Student: The target is a PBP domain-containing protein: MTTTNKILFGLLIWAASANGQVAVIAHKAAPLDSLTKAQLLDYYSCEVKHWSKNQPVLVVDLKQQSEAKAAFYRFLGITASRMKSIWLKKLLMGEGVEPLVVKSEEEMLKKVASTPGALGFISADKVTDEVKTLLRITSTEKQP

The starting antibody Fv, numbered sequentially along each chain, is: VH: QVQLQESGPGLVKPSQTLSLTCSFSGFSLSTGGVALGWIRQPSGKGLEWLAYILSDGDKFYNPSLKSRLTISKDTSKNQVSLKITSVTAADTAVYFCARRSIDNGEYWGQGTLVTVSS VL: DIQMTQSTSSLSASVGDRVTITCRASQRIDGSLAWYQQKPGKAVKLLIYYASLLQSGVPSRFSGSGSGTDYTLTISSLQQEDFATYFCQQYYSPTMTFGQGTKLEIK

Modelled complex:
Amino acid sequence: MTTTNKILFGLLIWAASANGQVAVIAHKAAPLDSLTKAQLLDYYSCEVKHWSKNQPVLVVDLKQQSEAKAAFYRFLGITASRMKSIWLKKLLMGEGVEPLVVKSEEEMLKKVASTPGALGFISADKVTDEVKTLLRITSTEKQP
Amino acid sequence: QVQLQESGPGLVKPSQTLSLTCSFSGFSLSTGGVALGWIRQPSGKGLEWLAYILSDGDKFYNPSLKSRLTISKDTSKNQVSLKITSVTAADTAVYFCARRSIDNGEYWGQGTLVTVSS
Amino acid sequence: DIQMTQSTSSLSASVGDRVTITCRASQRIDGSLAWYQQKPGKAVKLLIYYASLLQSGVPSRFSGSGSGTDYTLTISSLQQEDFATYFCQQYYSPTMTFGQGTKLEIK
Repeated sequence: MTTTNKILFGLLIWAASANGQVAVIAHKAAPLDSLTKAQLLDYYSCEVKHWSKNQPVLVVDLKQQSEAKAAFYRFLGITASRMKSIWLKKLLMGEGVEPLVVKSEEEMLKKVASTPGALGFISADKVTDEVKTLLRITSTEKQP
Repeated sequence: QVQLQESGPGLVKPSQTLSLTCSFSGFSLSTGGVALGWIRQPSGKGLEWLAYILSDGDKFYNPSLKSRLTISKDTSKNQVSLKITSVTAADTAVYFCARRSIDNGEYWGQGTLVTVSS
Repeated sequence: DIQMTQSTSSLSASVGDRVTITCRASQRIDGSLAWYQQKPGKAVKLLIYYASLLQSGVPSRFSGSGSGTDYTLTISSLQQEDFATYFCQQYYSPTMTFGQGTKLEIK
């Protein structure tokens, strides 16, 4: 019984890690309760710059490499490096806002929780009720 | 560790083409989210950005000067160049090379003076 | 083009003083504003971006604030090494423009 439960818990842990569950998180005041992949891409690439008339979107990037970061950018179909180029191009064109950058997932959670308009991502198992979850990414497969 | 060094002619006659070169080290222009460009400062005046070139080759010019500016890169030499055609005394300035990046800071060279005089 | 005006061209202060430098845009720029520090013979240094965000490696005595057209750089306790010229710059429009600069002199 206990040995079988350990194996089952091991499989559940493996399945969660293999799924690379990532939560797309926003400040609790965000006016949306969910996002599609297309909306997420539009917000992160600064194609859509505002949540509402008076609230700009402030995208948050994670500087540290992680499974969550890799899964997030794979889901978007854009490498982290290419997204940085998109941000820089828009900034130089006067059409974008420079992303906020955090060094860890703990900083990601704190930054999003404290910053109206913030949009970020984190490992799903690290989400708290201090932020709003807009989307869960469950695929870890390489995107075409 | 990031280093930027401008070089230019010092003195240019009116109507000629001004050519500037920025030699850099400590980073690669093939890395995404990096741009290298030019800003100038006339004596006792404010700064004026001129152009940026990105790692993928995209170029951004100050619209008020675009017809006279050409920016280019030579990644094998770690150099970025700027040309300004049909110069006048108004183009006399200190010219700075700068690297701009997302989340990795911004670095400027010390500048090179170019004087446009007969 | 968006004009950036720094109404004070020169400002004198003592070490330890709280110093404010102001910058006004000719139209709203929605916080797309940076502050730079320039010392003679030295590379220009970015201090503040997006009006209030501190660049990595910049001392916490520097802060930025403002919205719409009016922006302020504050040095909470002036240090000897803060003697420099300070420029604001908007990047709201494709033609990015700078203020004329405020020279901070330490007495």

All structures and binding effects here are computed, not measured.

The first variant has H:Ala35→Lys, H:Phe60→Gln, H:Arg100→Phe and L:Ser93→Phe. Originally, H:Ala35 and H:Arg100 touch target Leu88, H:Phe60 meets target Lys89, Leu92 and Met93, and L:Ser93 grazes target Met93 and Gly94. Is predicted binding stronger, weaker or unchanged?

Tutor: Much weaker. No reliable bound structure emerges, so contacts cannot explain the loss.

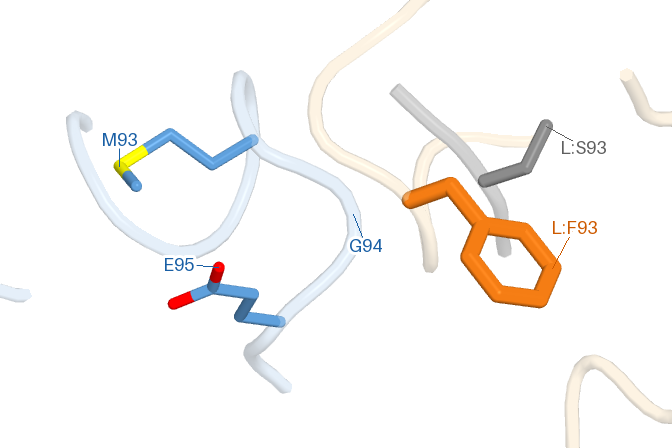
L:Ser93→Phe is overlaid on the earlier pose near target Met93 and Gly94, with the old side chain gray, the new orange and the target blue. Only one of the repeated predictions is pictured each time, with dashes for its possible hydrogen bonds; a bond that most other predictions lack is treated as absent in the text.

Student: Take H:Val34→Tyr and H:Ile102→Tyr. The valine grazes target Leu88; the isoleucine nestles against target Lys84, Trp87, Leu88 and Pro99. True or false: predicted binding falls below the running best.

Tutor: True. H:Tyr34 remains peripheral, while H:Tyr102 gains target Asp61 and Val101 but leaves Leu88, as do H:Leu54 and H:Arg100. The added bulk may disturb the fit.

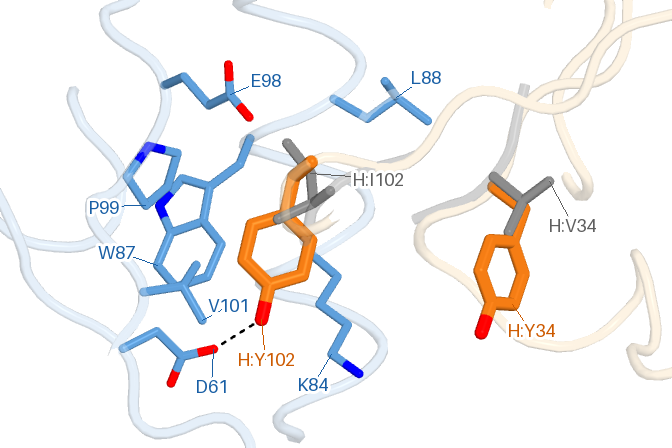
H:Ile102→Tyr and H:Val34→Tyr appear with target Trp87, Leu88 and Pro99.

Student: Next come H:Asp56→Val, H:Arg100→Ile, H:Ile102→Met and L:Tyr91→Leu. The originals meet target Lys89, Leu88, the Trp87 patch and Leu91, respectively. What happens to predicted affinity?

Tutor: It falls steeply. H:Met102 and L:Leu91 preserve their packing, but H:Val56 cannot form aspartate's salt bridge, and H:Ile100 hardly reaches target Leu88. Both losses probably contribute.

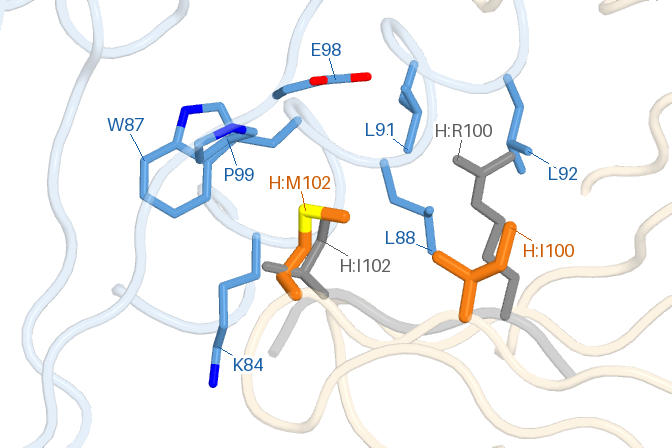
H:Ile102→Met and H:Arg100→Ile appear with target Trp87, Leu88 and Leu92.

Student: L:Tyr91→Val and L:Pro94→Arg replace residues resting on target Leu91 and Met93, respectively. Is the modelled binder stronger, weaker or unchanged?

Tutor: About unchanged, so neither swap is kept. Both contacts survive, suggesting some tolerance in this light-chain loop.

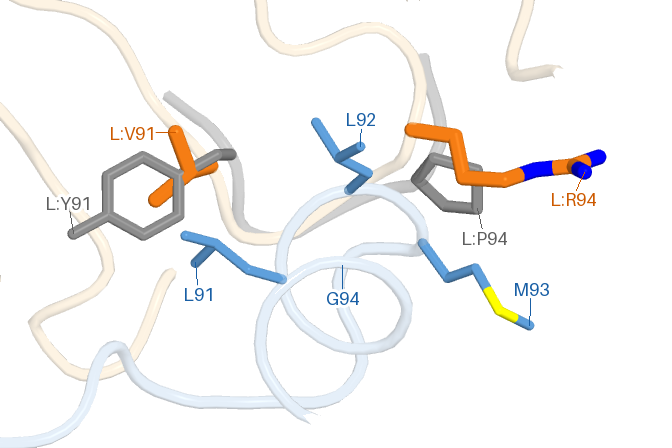
L:Pro94→Arg and L:Tyr91→Val appear with target Leu91 and Met93.

Student: H:Asp58→Glu alters a salt-bridge partner of target Lys89, and H:Ile102→Phe alters the residue against target Trp87 and its neighbours. True or false: expected binding weakens.

Tutor: True. Glutamate keeps the bridge, but phenylalanine loses target Lys84 and Leu88, retaining Trp87 and Pro99. A flat ring may fit less snugly than branched isoleucine.

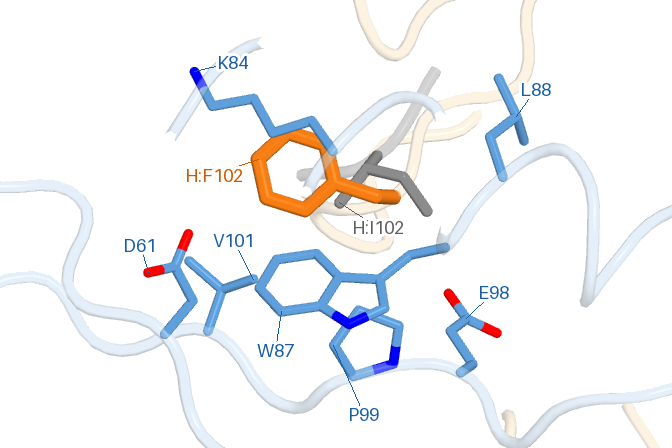
H:Ile102→Phe is shown with target Lys84, Trp87, Leu88 and Pro99.

Student: Consider H:Asp58→Trp, H:Asp103→Lys, L:Tyr49→Asn and L:Tyr92→His. The aspartates pair with target Lys89 and Lys84, respectively; L:Tyr49 leans on target Glu98, and L:Tyr92 skims target Gly94. How does predicted affinity respond?

Tutor: It falls. Both salt bridges vanish, H:Lys103 sits near target Lys84, and L:Asn49 scarcely reaches target Glu98. Trading attraction for repulsion plausibly hurts, though no swap is isolated.

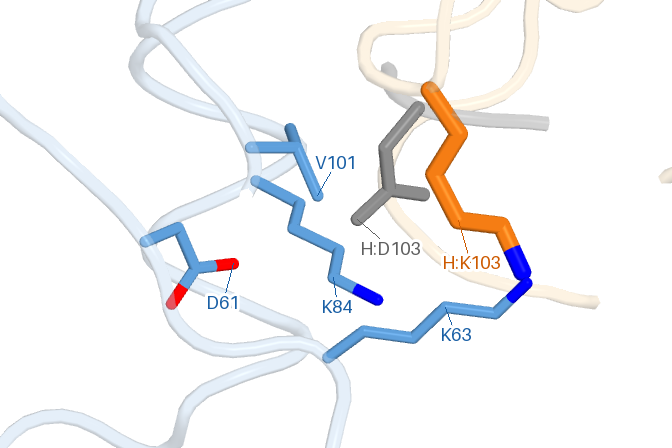
H:Asp103→Lys is shown with target Lys63, Lys84 and Val101.

Student: H:Asp58→Arg and L:Tyr91→Asn replace partners of target Lys89 and Leu91, respectively. Sort the prediction: stronger, weaker or no change?

Tutor: Weaker. Arginine brings positive charge beside target Lys89, asparagine only brushes target Leu91, and H:Leu54 leaves target Leu88. Repulsion and poorer hydrophobic packing are likely causes.

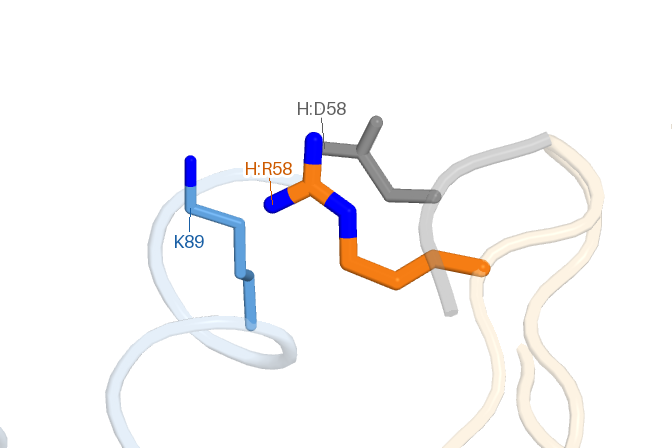
H:Asp58→Arg is shown beside target Lys89.

Student: Now H:Gly33→Trp accompanies H:Ile102→Tyr. Glycine makes a backbone hydrogen bond with target Ser85, and isoleucine occupies the target's Trp87 patch. True or false: modelled binding declines.

Tutor: True. H:Trp33 trades that bond for one to target Ser81's backbone, and H:Tyr102 adds target Val101. However, H:Arg100 leaves target Leu88, and H:Asp103 loses its salt bridge. The larger rings may displace useful neighbours.

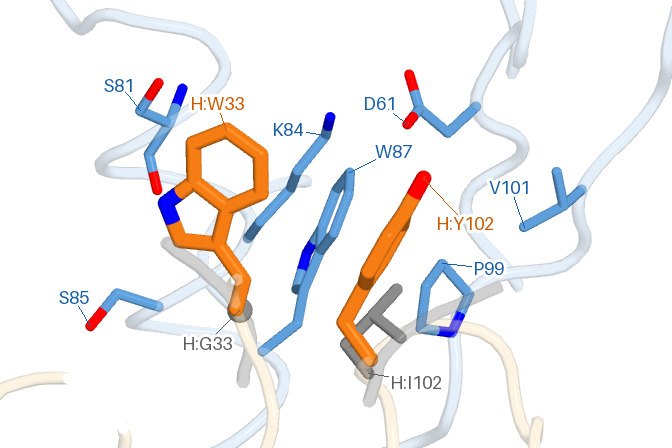
H:Ile102→Tyr and H:Gly33→Trp appear with target Ser81, Lys84 and Trp87.

Student: H:Ser55→Gly removes a side chain grazing target Ser85, while H:Ile102→Trp enlarges the one against target Trp87 and Leu88. Describe the effect on predicted affinity.

Tutor: It holds roughly steady, and the starting design remains the running best. Tryptophan keeps target Lys84, Trp87 and Pro99 but loses Leu88, and the H:Asp103 salt bridge goes too. The contacts don't explain why this is tolerated.

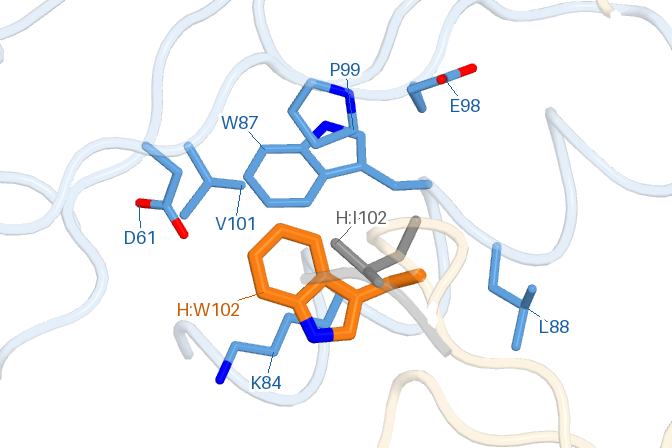
H:Ile102→Trp is shown with target Lys84, Trp87 and Pro99.

Student: With H:Val34→Trp and L:Pro94→His, the outgoing valine skims target Leu88 and the proline rests on target Met93. Is computed binding stronger, weaker or unchanged?

Tutor: Weaker. Those contacts persist, but H:Ala35 and H:Leu54 lose target Leu88, and H:Asp56 loses its bridge to target Lys89. Tryptophan may distort the surrounding loops.

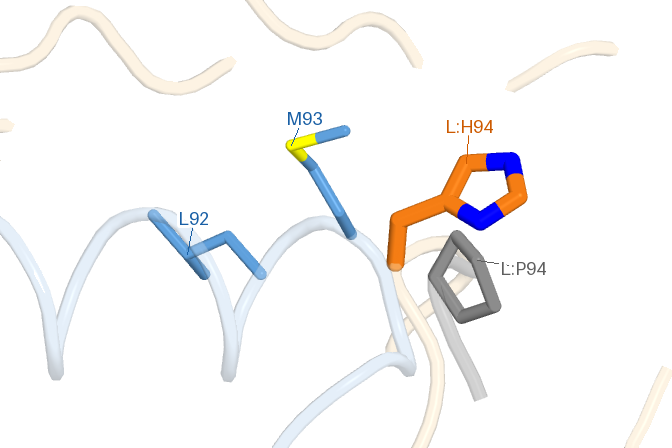
L:Pro94→His appears near target Leu92 and Met93, with the old binder overlaid on the new pose.

Student: Next are H:Arg100→Lys and L:Leu53→Phe. Arginine lies against target Leu88, and leucine just reaches target Leu100. True or false: predicted binding falls below the running best.

Tutor: False; it is predicted to bind better, and this becomes the running best. H:Lys100 contacts target Leu88 and Leu92, while L:Phe53 settles against target Leu100 and Thr115. Added packing from either swap could explain the gain.

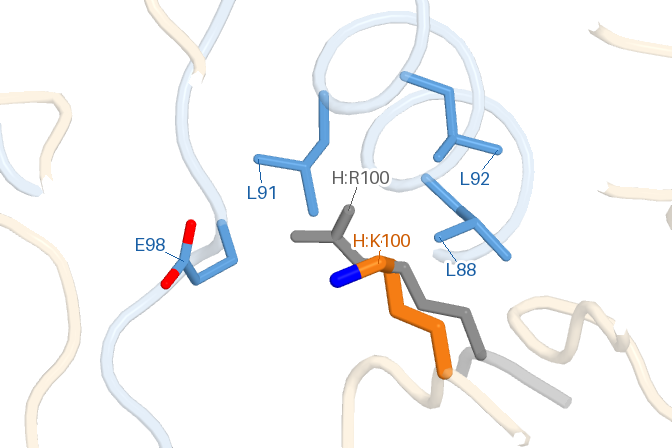
H:Arg100→Lys is shown with target Leu88 and Leu92.

Student: On that background come H:Asp103→Leu and L:Ser93→Met. Aspartate has a salt bridge with target Lys84 and a backbone hydrogen bond with target Lys63; serine grazes target Gly94. What does predicted affinity do?

Tutor: It falls. H:Leu103 touches target Asp61, Lys84 and Val101, but both polar links disappear, and L:Phe53 loses target Thr115. L:Met93 stays peripheral. Packing apparently cannot replace aspartate's polar interactions.

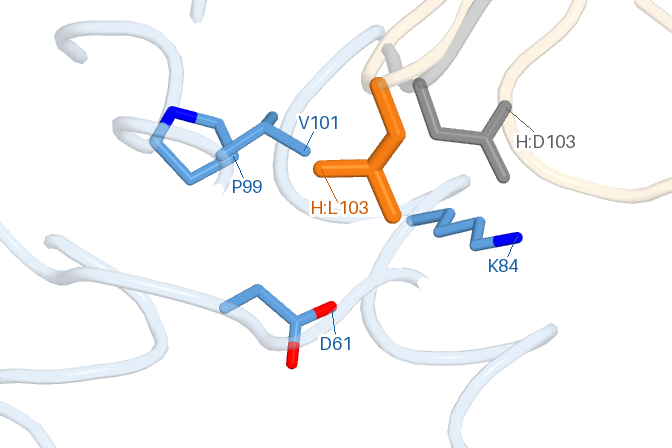
H:Asp103→Leu is shown with target Asp61, Lys84 and Val101.

Student: Take H:Gly32→Ala, H:Phe60→Tyr, L:Ser52→Ile and L:Pro94→Gly. Beforehand, glycine skims target Ser81, Lys84 and Ser85; phenylalanine meets target Lys89, Leu92 and Met93; serine has no stable partner; and proline touches target Met93. Is the prediction stronger, weaker or unchanged?

Tutor: Stronger, so all four join the running best. H:Ala32 rests on target Ser81, H:Tyr60 keeps target Leu92 and Met93, and H:Leu54 picks up target Leu92. L:Ile52 and L:Gly94 make little or no contact. Closer helix packing may help, but no single swap can be credited.

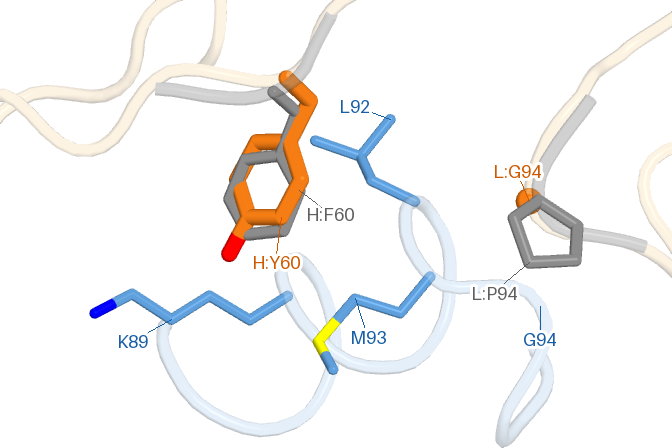
H:Phe60→Tyr and L:Pro94→Gly appear with target Lys89, Leu92 and Met93.

Student: Consider H:Val34→Arg, H:Tyr60→Asp, H:Ile102→Val and L:Tyr91→Arg. On the target, the originals respectively graze Leu88, cover Leu92 and Met93, occupy the Trp87 patch, and touch Leu91 while hydrogen-bonding to Glu98. True or false: expected binding weakens.

Tutor: True, by a wide margin. H:Arg34 and H:Val102 keep similar contacts, but H:Asp60 only brushes target Leu92, and L:Arg91 leaves target Leu91 while forming a salt bridge with Glu98. Lost hydrophobic cover probably outweighs that bridge.

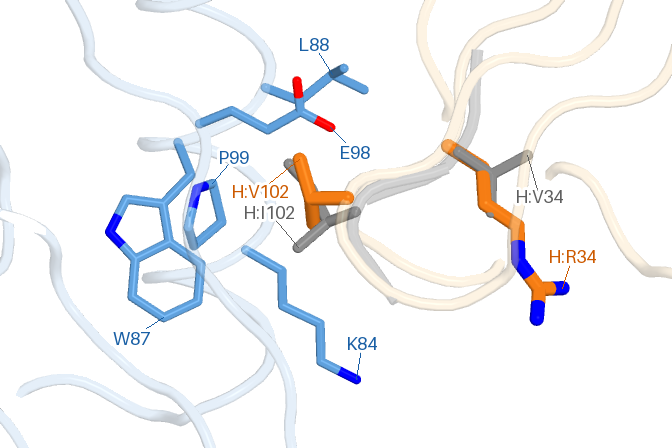
H:Ile102→Val and H:Val34→Arg appear with target Trp87, Leu88 and Pro99.

Student: In H:Lys59→Thr with L:Ser93→Thr, the lysine has no lasting target contact and the serine skims target Met93 and Gly94. How does predicted affinity change?

Tutor: It stays about level, so neither is kept. The threonines engage no more than their predecessors, which likely explains it.

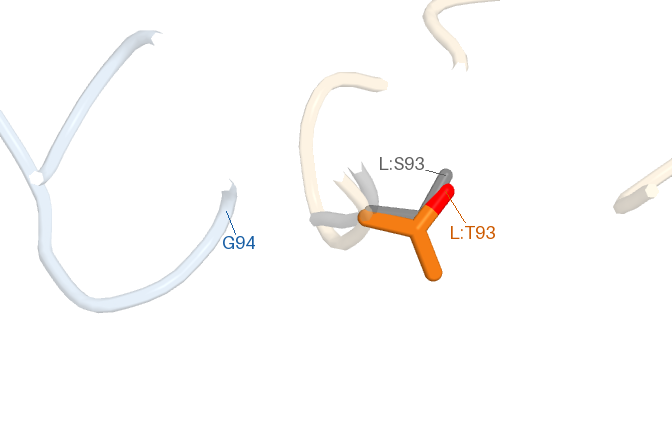
L:Ser93→Thr is shown near target Gly94.

Student: Which design is best overall?

Tutor: The one carrying H:Gly32→Ala, H:Phe60→Tyr, H:Arg100→Lys, L:Ser52→Ile, L:Leu53→Phe and L:Pro94→Gly. It has a confidently modelled interface and is predicted to bind far better than the start: VH: QVQLQESGPGLVKPSQTLSLTCSFSGFSLSTAGVALGWIRQPSGKGLEWLAYILSDGDKYYNPSLKSRLTISKDTSKNQVSLKITSVTAADTAVYFCARKSIDNGEYWGQGTLVTVSS VL: DIQMTQSTSSLSASVGDRVTITCRASQRIDGSLAWYQQKPGKAVKLLIYYAIFLQSGVPSRFSGSGSGTDYTLTISSLQQEDFATYFCQQYYSGTMTFGQGTKLEIK

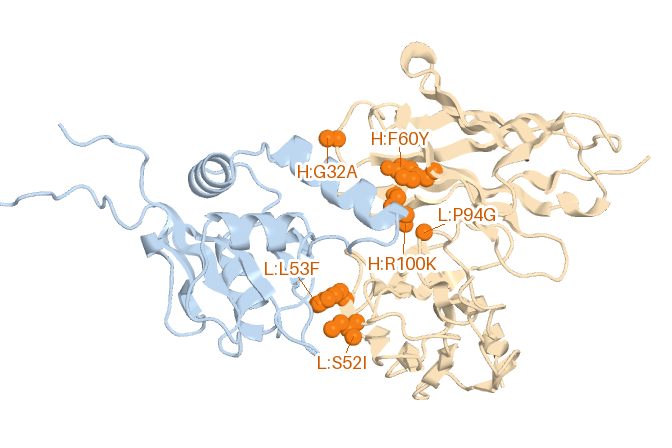
The final complex shows the target pale blue, the binder pale orange and the changed side chains as orange spheres.

Student: What does this target want from a binder?

Tutor: The predictions favor hydrophobic cover over the target's helical Trp87, Leu88, Leu91, Leu92 and Met93. That comes from small H:Ala35, aliphatic H:Leu54 and H:Ile102, the long chain of H:Lys100, and aromatic H:Tyr52, H:Tyr60 and L:Tyr91. They also favor acids facing lysines: H:Asp56 and H:Asp58 for target Lys89, and H:Asp103 for target Lys84. At the edges, small H:Ala32 meets target Ser81, while the rings of L:Tyr49, L:Tyr50 and L:Phe53 cover the area around target Leu58 and Leu100.

Because the swaps come in groups, the cautions are inferences. Avoid positive charge facing those lysines, charged replacements for H:Tyr60 or L:Tyr91, and bulk at H:Gly33 or H:Val34. No variant with a ring replacing H:Ile102 improves predicted binding.